Engineer: How does a binder cover exposed leucines, prolines and a tryptophan while also satisfying the charged groups among them? That is the problem at this site on a DUF4913 domain-containing protein from Actinomycetes.

The target is: MNRPGGTDYADALAALAALTEAPAEAPTAGAEGTRPGEPADDEAELYFGSVDEFVREVIVPMYRRKVGPRGGRRWSAQWWRNAEAVSRLDSLWRAWEHLRLDGATGMSTWWRDHADYHMNALFDPDGPFAASTDENKAGEPLPYASPPPGLFTDVRSA

The starting minibinder, 65 residues long, is: GPSAKEQARNHMIKVLEHLLMEADPEHYDRISEAIKKLPSEVLEKVVEGFSDEEFLAFFEELKKQ

Folding the sequences together gives this model.
């Protein structure tokens, strides 16, 4: 098995070791992470209960693009590790919830103005998933791994 | 409200804490305190920059705290 190495890993280990005697840096209090804004409408009308459900049920099976370390697109099965990705996918989910109700142009607008915009940003080989080695085959669903329990709660039952 | 950098830091801490609770609930409180003391640049490298192999190796080192 290859050992983890590189400068970043060694730096992280050194930072961890330094915690023994270092004065505590006052970390930011455990404020809740970014969540969608306050319910503007009836939250009970949401089709999905969380960004994770939306990603698993819509993005992963429908955005069938080849991704991997050798191609022009990067993606991570563990997308939920990346704060930018979560923010973009959360925004995409809430736009989907709104736009699906416009039977004339809603989904066309969603695909062009929201989905492709954000997904192209996430796929950027220099973007949030640049370190990922996850890959699939052309036309296959995107790689996906479930987040740890509790990271995303169902907002419909709040 | 919290700045974009603070929100990202809070998310990275949340990811590690939820993984820790799943993997090692017995040591959660102690290791959670160590995570909260790590500099933001380190959290960013670990949570968002590391390969799966590096992430797992670092997580095992966290458990030793």
């Amino acid at each position: 098995m290859n050992r983890p190495g590189g400068t970043d890993y060694a730096d992280a280990l050194a930072a961890l070791a330094a915690l023994t005697e270092a004065p505590a840096e006052a970390p930011t209090a455990g404020a809740e992470g970014t969540r969608p804004g306050e319910p503007a409408d009836d939250e009970a009308e949401l089709y999905f209960g969380s960004v994770d459900e939306f990603v698993r049920e819509v993005i992963v099976p429908m955005y069938r693009r080849k991704v991997g370390p050798r191609g022009g697109r990067r993606w991570s099965a563990q997308w939920w590790r990346n704060a930018e990705a979560v923010s973009r996918l959360d925004s995409l989910w809430r736009a989907w919830e709104h736009l699906r109700l416009d039977g004339a142009t809603g989904m066309s607008t969603w695909w062009r103005d929201h989905a492709d915009y954000h997904m192209n940003a996430l796929f950027d080989p220099d973007g949030p998933f640049a370190a990922s080695t996850d890959e699939n085959k052309a036309g296959e669903p995107l790689p996906y791994a479930s987040p740890p329990p509790g990271l995303f709660t169902d907002v419909r039952s709040a | 409200g919290p700045s974009a950098k603070e929100q990202a830091r809070n998310h990275m801490i949340k990811v590690l804490e939820h993984l820790l609770m799943e993997a090692d609930p017995e040591h959660y409180d102690r290791i959670s305190e160590a995570i909260k003391k790590l500099p933001s640049e380190v959290l960013e490298k670990v949570v968002e920059g590391f390969s799966d192999e590096e992430f797992l190796a670092f997580f095992e080192e966290l458990k030793k705290q």

Analyst: Every structure and outcome we discuss is a computational prediction, and none comes from an assay.

Engineer: In the binder's fourth helix, what does phenylalanine 58 to methionine do? The ring lies against target Tyr9, Ala12, Leu13 and Leu16.

Analyst: Predicted binding is much weaker, and the variant cannot be placed reliably. A flexible chain probably covers that nonpolar patch less well than a broad ring.

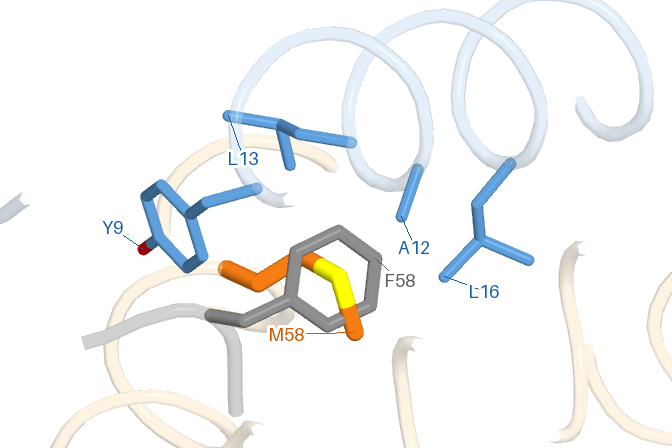
Phenylalanine 58 to methionine, with the old side chain gray, the new one orange, and target Tyr9, Ala12, Leu13 and Leu16 blue. Dashes in these pictures mark polar contacts in a single prediction; the description keeps to bonds found in a majority of the models.

Engineer: And valine 15 to alanine, in the first helix? The valine meets target Trp80, Arg81 and Leu151.

Analyst: It ranks far lower, with no dependable binding mode. Removing two methyl groups likely leaves a gap in the packing.

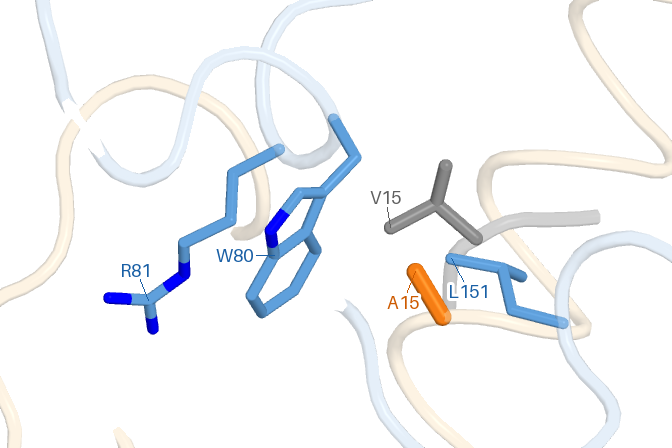
Valine 15 to alanine, beside target Trp80, Arg81 and Leu151.

Engineer: A turn away, binder His11 hydrogen-bonds to the target's Trp80 backbone and touches its Ala83 and Val86. What about histidine 11 to asparagine?

Analyst: That is predicted to destabilize the complex greatly, leaving its geometry uncertain. Asparagine can hydrogen-bond too, but may lack the ring's reach and packing surface.

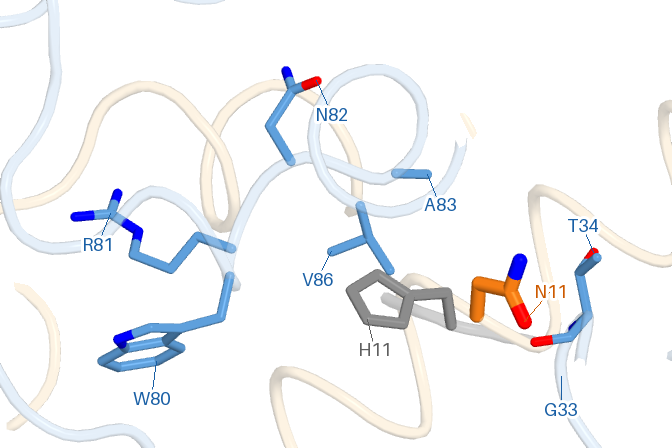
Histidine 11 to asparagine, overlaid on the starting pose near target Trp80, Ala83 and Val86.

Engineer: The binder's last residue rests on target Leu16. How does glutamine 65 to tyrosine fare?

Analyst: Far lower in rank, without a trustworthy pose. That single contact doesn't explain so large a loss.

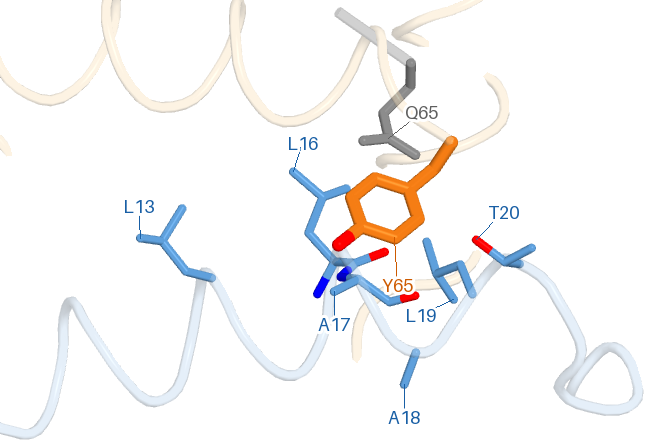
Glutamine 65 to tyrosine, overlaid on the starting pose near target Leu13, Leu16 and Leu19.

Engineer: What about histidine 18 to alanine, where the first helix meets target Pro148, Gly150 and Leu151?

Analyst: Predicted binding is stronger, so this becomes the template, the design that further mutations build on. Alanine keeps the target Pro148 contact. Elsewhere, binder Glu53 reaches target Pro4, and binder Lys45 stops packing against target Asp8. A small nonpolar group may fit the proline-rich loop more easily.

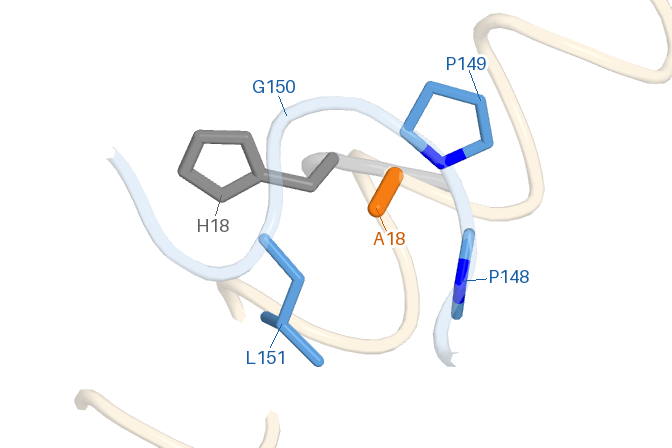
Histidine 18 to alanine, facing target Pro148 through Leu151.

Engineer: In this template, binder loop residue Leu38 only grazes target Leu16 and Leu19. What follows from leucine 38 to histidine?

Analyst: The variant ranks much lower and has no clear placement. A polar ring may be a poor neighbor for those leucines, even where contact is light.

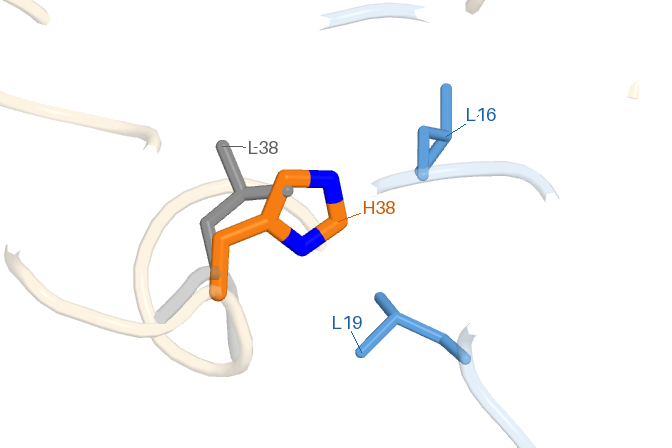
Leucine 38 to histidine, on the template's pose beside target Leu16 and Leu19.

Engineer: Binder Ala18 sits against target Pro148. What does alanine 18 to isoleucine give?

Analyst: Much weaker predicted binding, and an unresolved arrangement. Isoleucine branches close to the backbone and probably crowds the target loop.

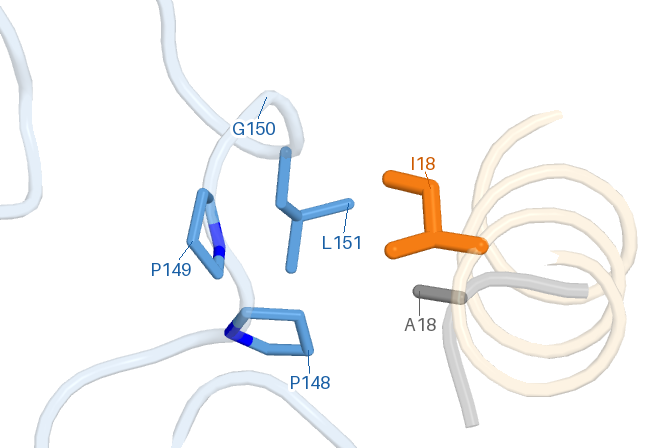
Alanine 18 to isoleucine, facing target Pro148 through Leu151.

Engineer: Farther along that helix, binder Glu22 touches target Pro148 and Pro149. How about glutamate 22 to aspartate?

Analyst: It falls far below the template, with no reliable pose. The charge is unchanged, which suggests that glutamate's extra length matters for reaching the prolines.

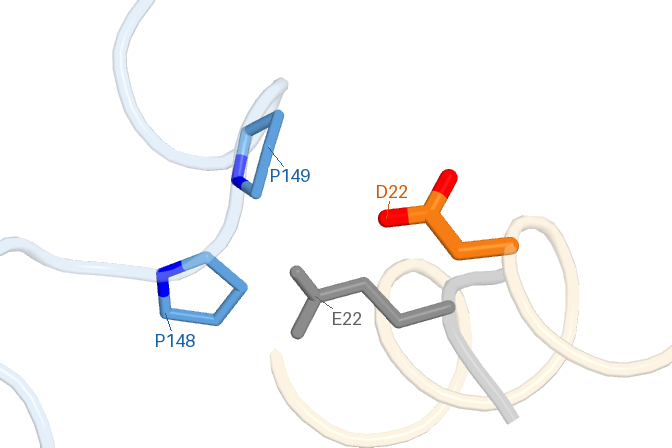
Glutamate 22 to aspartate, on the template's pose beside target Pro148 and Pro149.

Engineer: What about serine 40 to tyrosine, in the third helix? The serine has side-chain and backbone hydrogen bonds with target Glu25.

Analyst: The rank is about the same, and the template keeps serine. Tyrosine finds no lasting partner, and binder Glu53 leaves target Pro4. Those hydrogen bonds seem dispensable, perhaps because water replaces them readily.

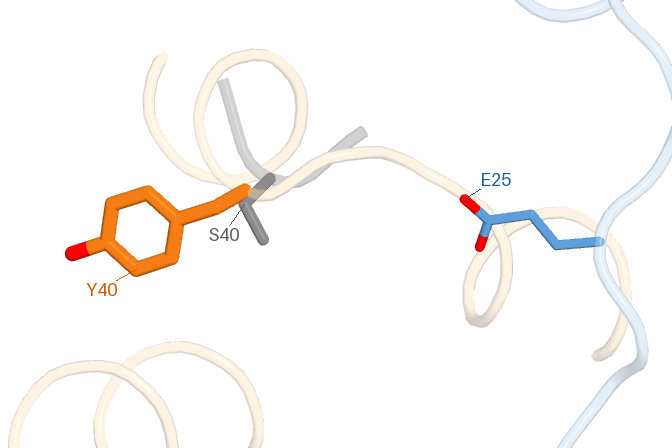
Serine 40 to tyrosine, with target Glu25.

Engineer: In the fourth helix, binder Phe55 leans on target Arg81. What happens with phenylalanine 55 to valine?

Analyst: It is predicted to stabilize the complex and is carried forward. Valine hardly reaches that arginine, but binder Asp52 gains a hydrogen bond to target Gln78. Binder Glu6 also meets target Thr28, while binder Glu22 loses target Pro148. Less bulk may let neighboring residues settle better.

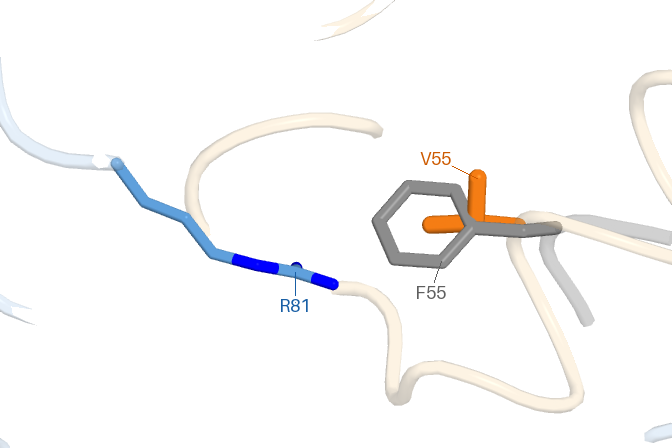
Phenylalanine 55 to valine, with target Arg81.

Engineer: Besides that hydrogen bond, binder Asp52 forms a salt bridge with target Arg81. What about aspartate 52 to asparagine?

Analyst: Predicted binding is far weaker, and the docking is uncertain. The two side chains have similar shapes, so the missing negative charge is the likely cause.

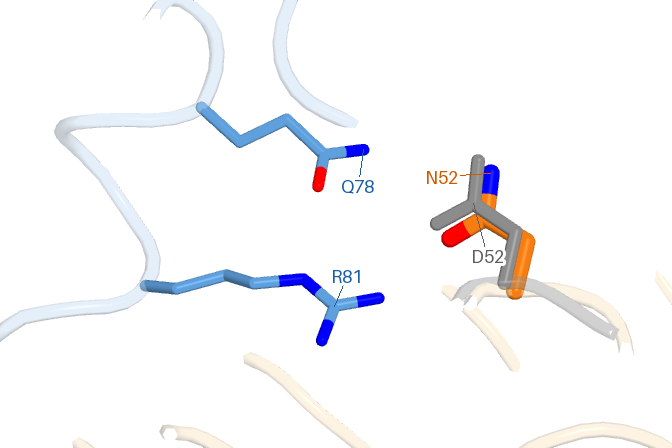
Aspartate 52 to asparagine, on the template's pose beside target Gln78 and Arg81.

Engineer: And alanine 8 to glutamine, where the first helix just brushes target Ala83?

Analyst: The rank is essentially unchanged, so alanine stays. Glutamine makes fuller contact with that residue, apparently without net benefit.

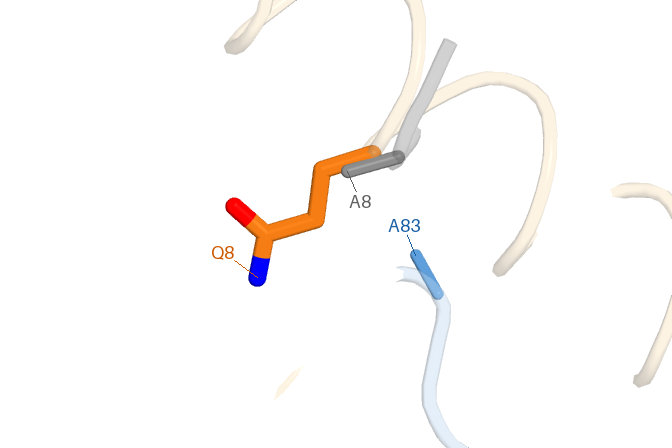
Alanine 8 to glutamine, with target Ala83.

Engineer: Binder Ala18 now touches target Pro148 and Leu151. How does alanine 18 to tryptophan compare?

Analyst: It ranks far lower, and no convincing complex emerges. With alanine also ahead of histidine and isoleucine, space here appears tight.

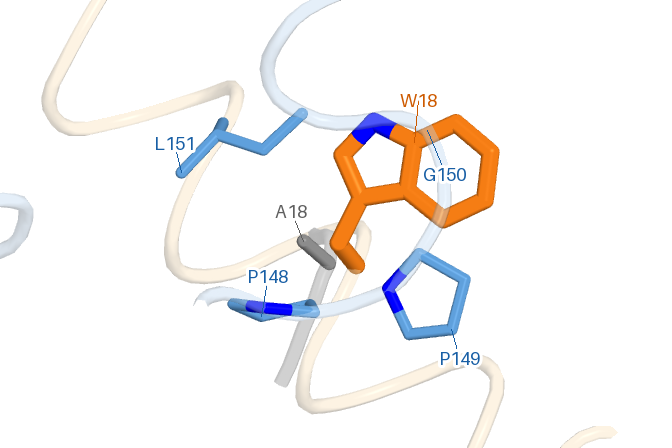
Alanine 18 to tryptophan, facing target Pro148 through Leu151.

Engineer: What of methionine 12 to asparagine? This first-helix methionine has no consistent contact with the target.

Analyst: The variant ranks higher and becomes the template. Asparagine only skims target Arg81 and Ala83. Elsewhere, binder Val42 gains packing with target Ala12, binder Lys45 a salt bridge with target Asp11, and binder Val46 a backbone hydrogen bond with target Arg81. Binder Glu6, Val15 and Pro39 lose target Thr28, Arg81 and Leu19, respectively. The benefit may be indirect, through how the helices sit.

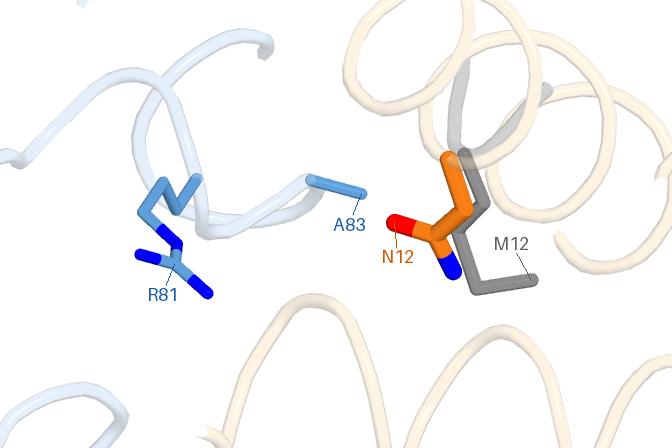
Methionine 12 to asparagine, with target Arg81 and Ala83.

Engineer: On this template, binder Phe58 rests against target Ala12. What does phenylalanine 58 to methionine do here?

Analyst: Predicted binding is weaker. Methionine touches target Leu16 instead, binder Val42 leaves target Ala12 and Ala15, and the salt bridge to target Asp11 disappears. The ring may help position the neighboring helix.

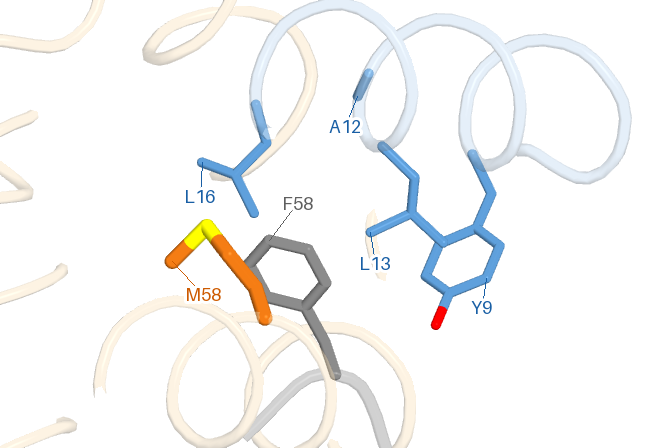
Phenylalanine 58 to methionine, among target Tyr9, Ala12, Leu13 and Leu16.

Engineer: And phenylalanine 58 to glutamine, at that same contact with target Ala12?

Analyst: It is predicted to destabilize the complex severely. Glutamine holds no stable contact, and the binder shifts, losing its Val42 contact with target Ala15, its salt bridge to target Asp11 and its Val46 hydrogen bond to target Arg81. An amide presumably suits this nonpolar patch even less than methionine does.

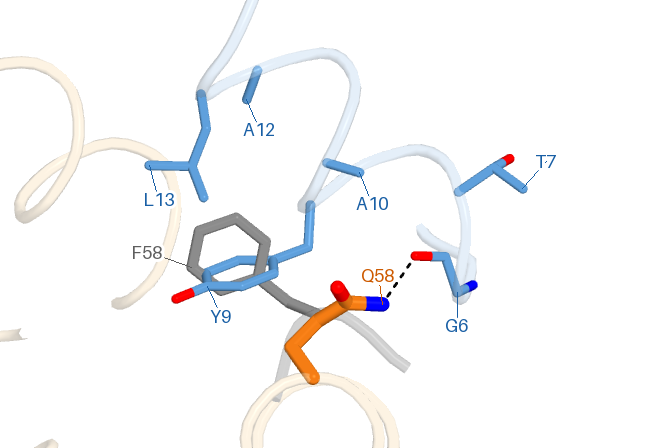
Phenylalanine 58 to glutamine, near target Tyr9, Ala12 and Leu13.

Engineer: In the second helix, binder Lys37 lies against target Leu19. What about lysine 37 to phenylalanine?

Analyst: It ranks about level, and lysine is retained. The ring contacts target Pro23, Ala26 and Pro27 instead, perhaps trading one patch for another of similar value.

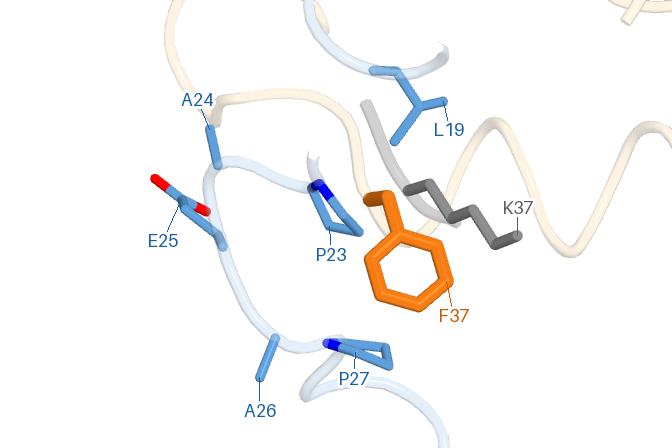
Lysine 37 to phenylalanine, with target Leu19, Pro23, Ala26 and Pro27.

Engineer: The binder's own Leu19, in the first helix, touches target Pro148. What comes of leucine 19 to glycine?

Analyst: Predicted binding is much weaker, with no well-defined pose. Glycine removes the nonpolar side chain and may also loosen the helix.

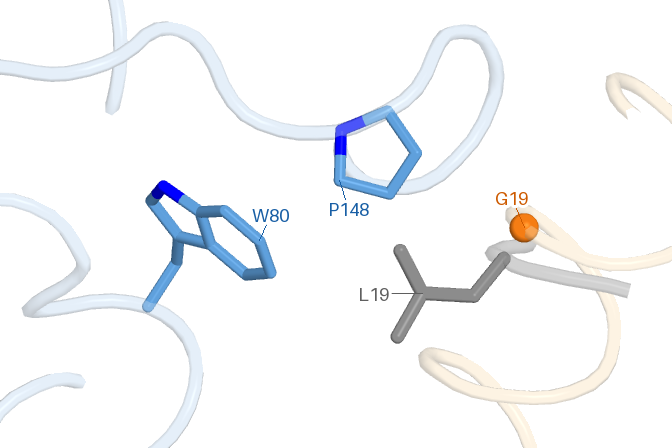
Leucine 19 to glycine, on the template's pose beside target Trp80 and Pro148.

Engineer: Which design ranks highest overall?

Analyst: The one combining histidine 18 to alanine, phenylalanine 55 to valine and methionine 12 to asparagine. It ranks far above the start, and its interface is predicted with confidence.

Its sequence is: GPSAKEQARNHNIKVLEALLMEADPEHYDRISEAIKKLPSEVLEKVVEGFSDEEVLAFFEELKKQ

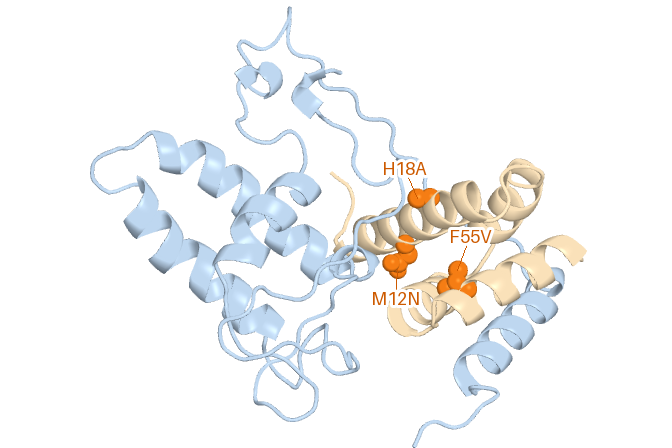
The final complex, with the target pale blue, the binder pale orange and side chains that differ from the start as orange spheres.

Engineer: So what does this target want from a binder?

Analyst: Along the binder's first helix, the predictions favor His11 bonding to the target's Trp80 backbone, Val15 against target Trp80 and Leu151, and a small Ala18, a nonpolar Leu19 and a long Glu22 along the target's proline loop. Facing the target's leucine-rich helix, they favor an aromatic Phe58 and a nonpolar Leu38. Target Arg81 is met by a negative charge at binder Asp52 and by backbone hydrogen bonds with binder Val46, Val47 and Phe50. Binder Asn12 and Val55 seem to help indirectly, while the mutations at 8, 37 and 40 make little difference.

On the binder, the predictions disfavor bulk at 18, shorter side chains at 11, 15, 19 and 22, a neutral amide at 52, histidine at 38, tyrosine at 65 and loss of the ring at 58.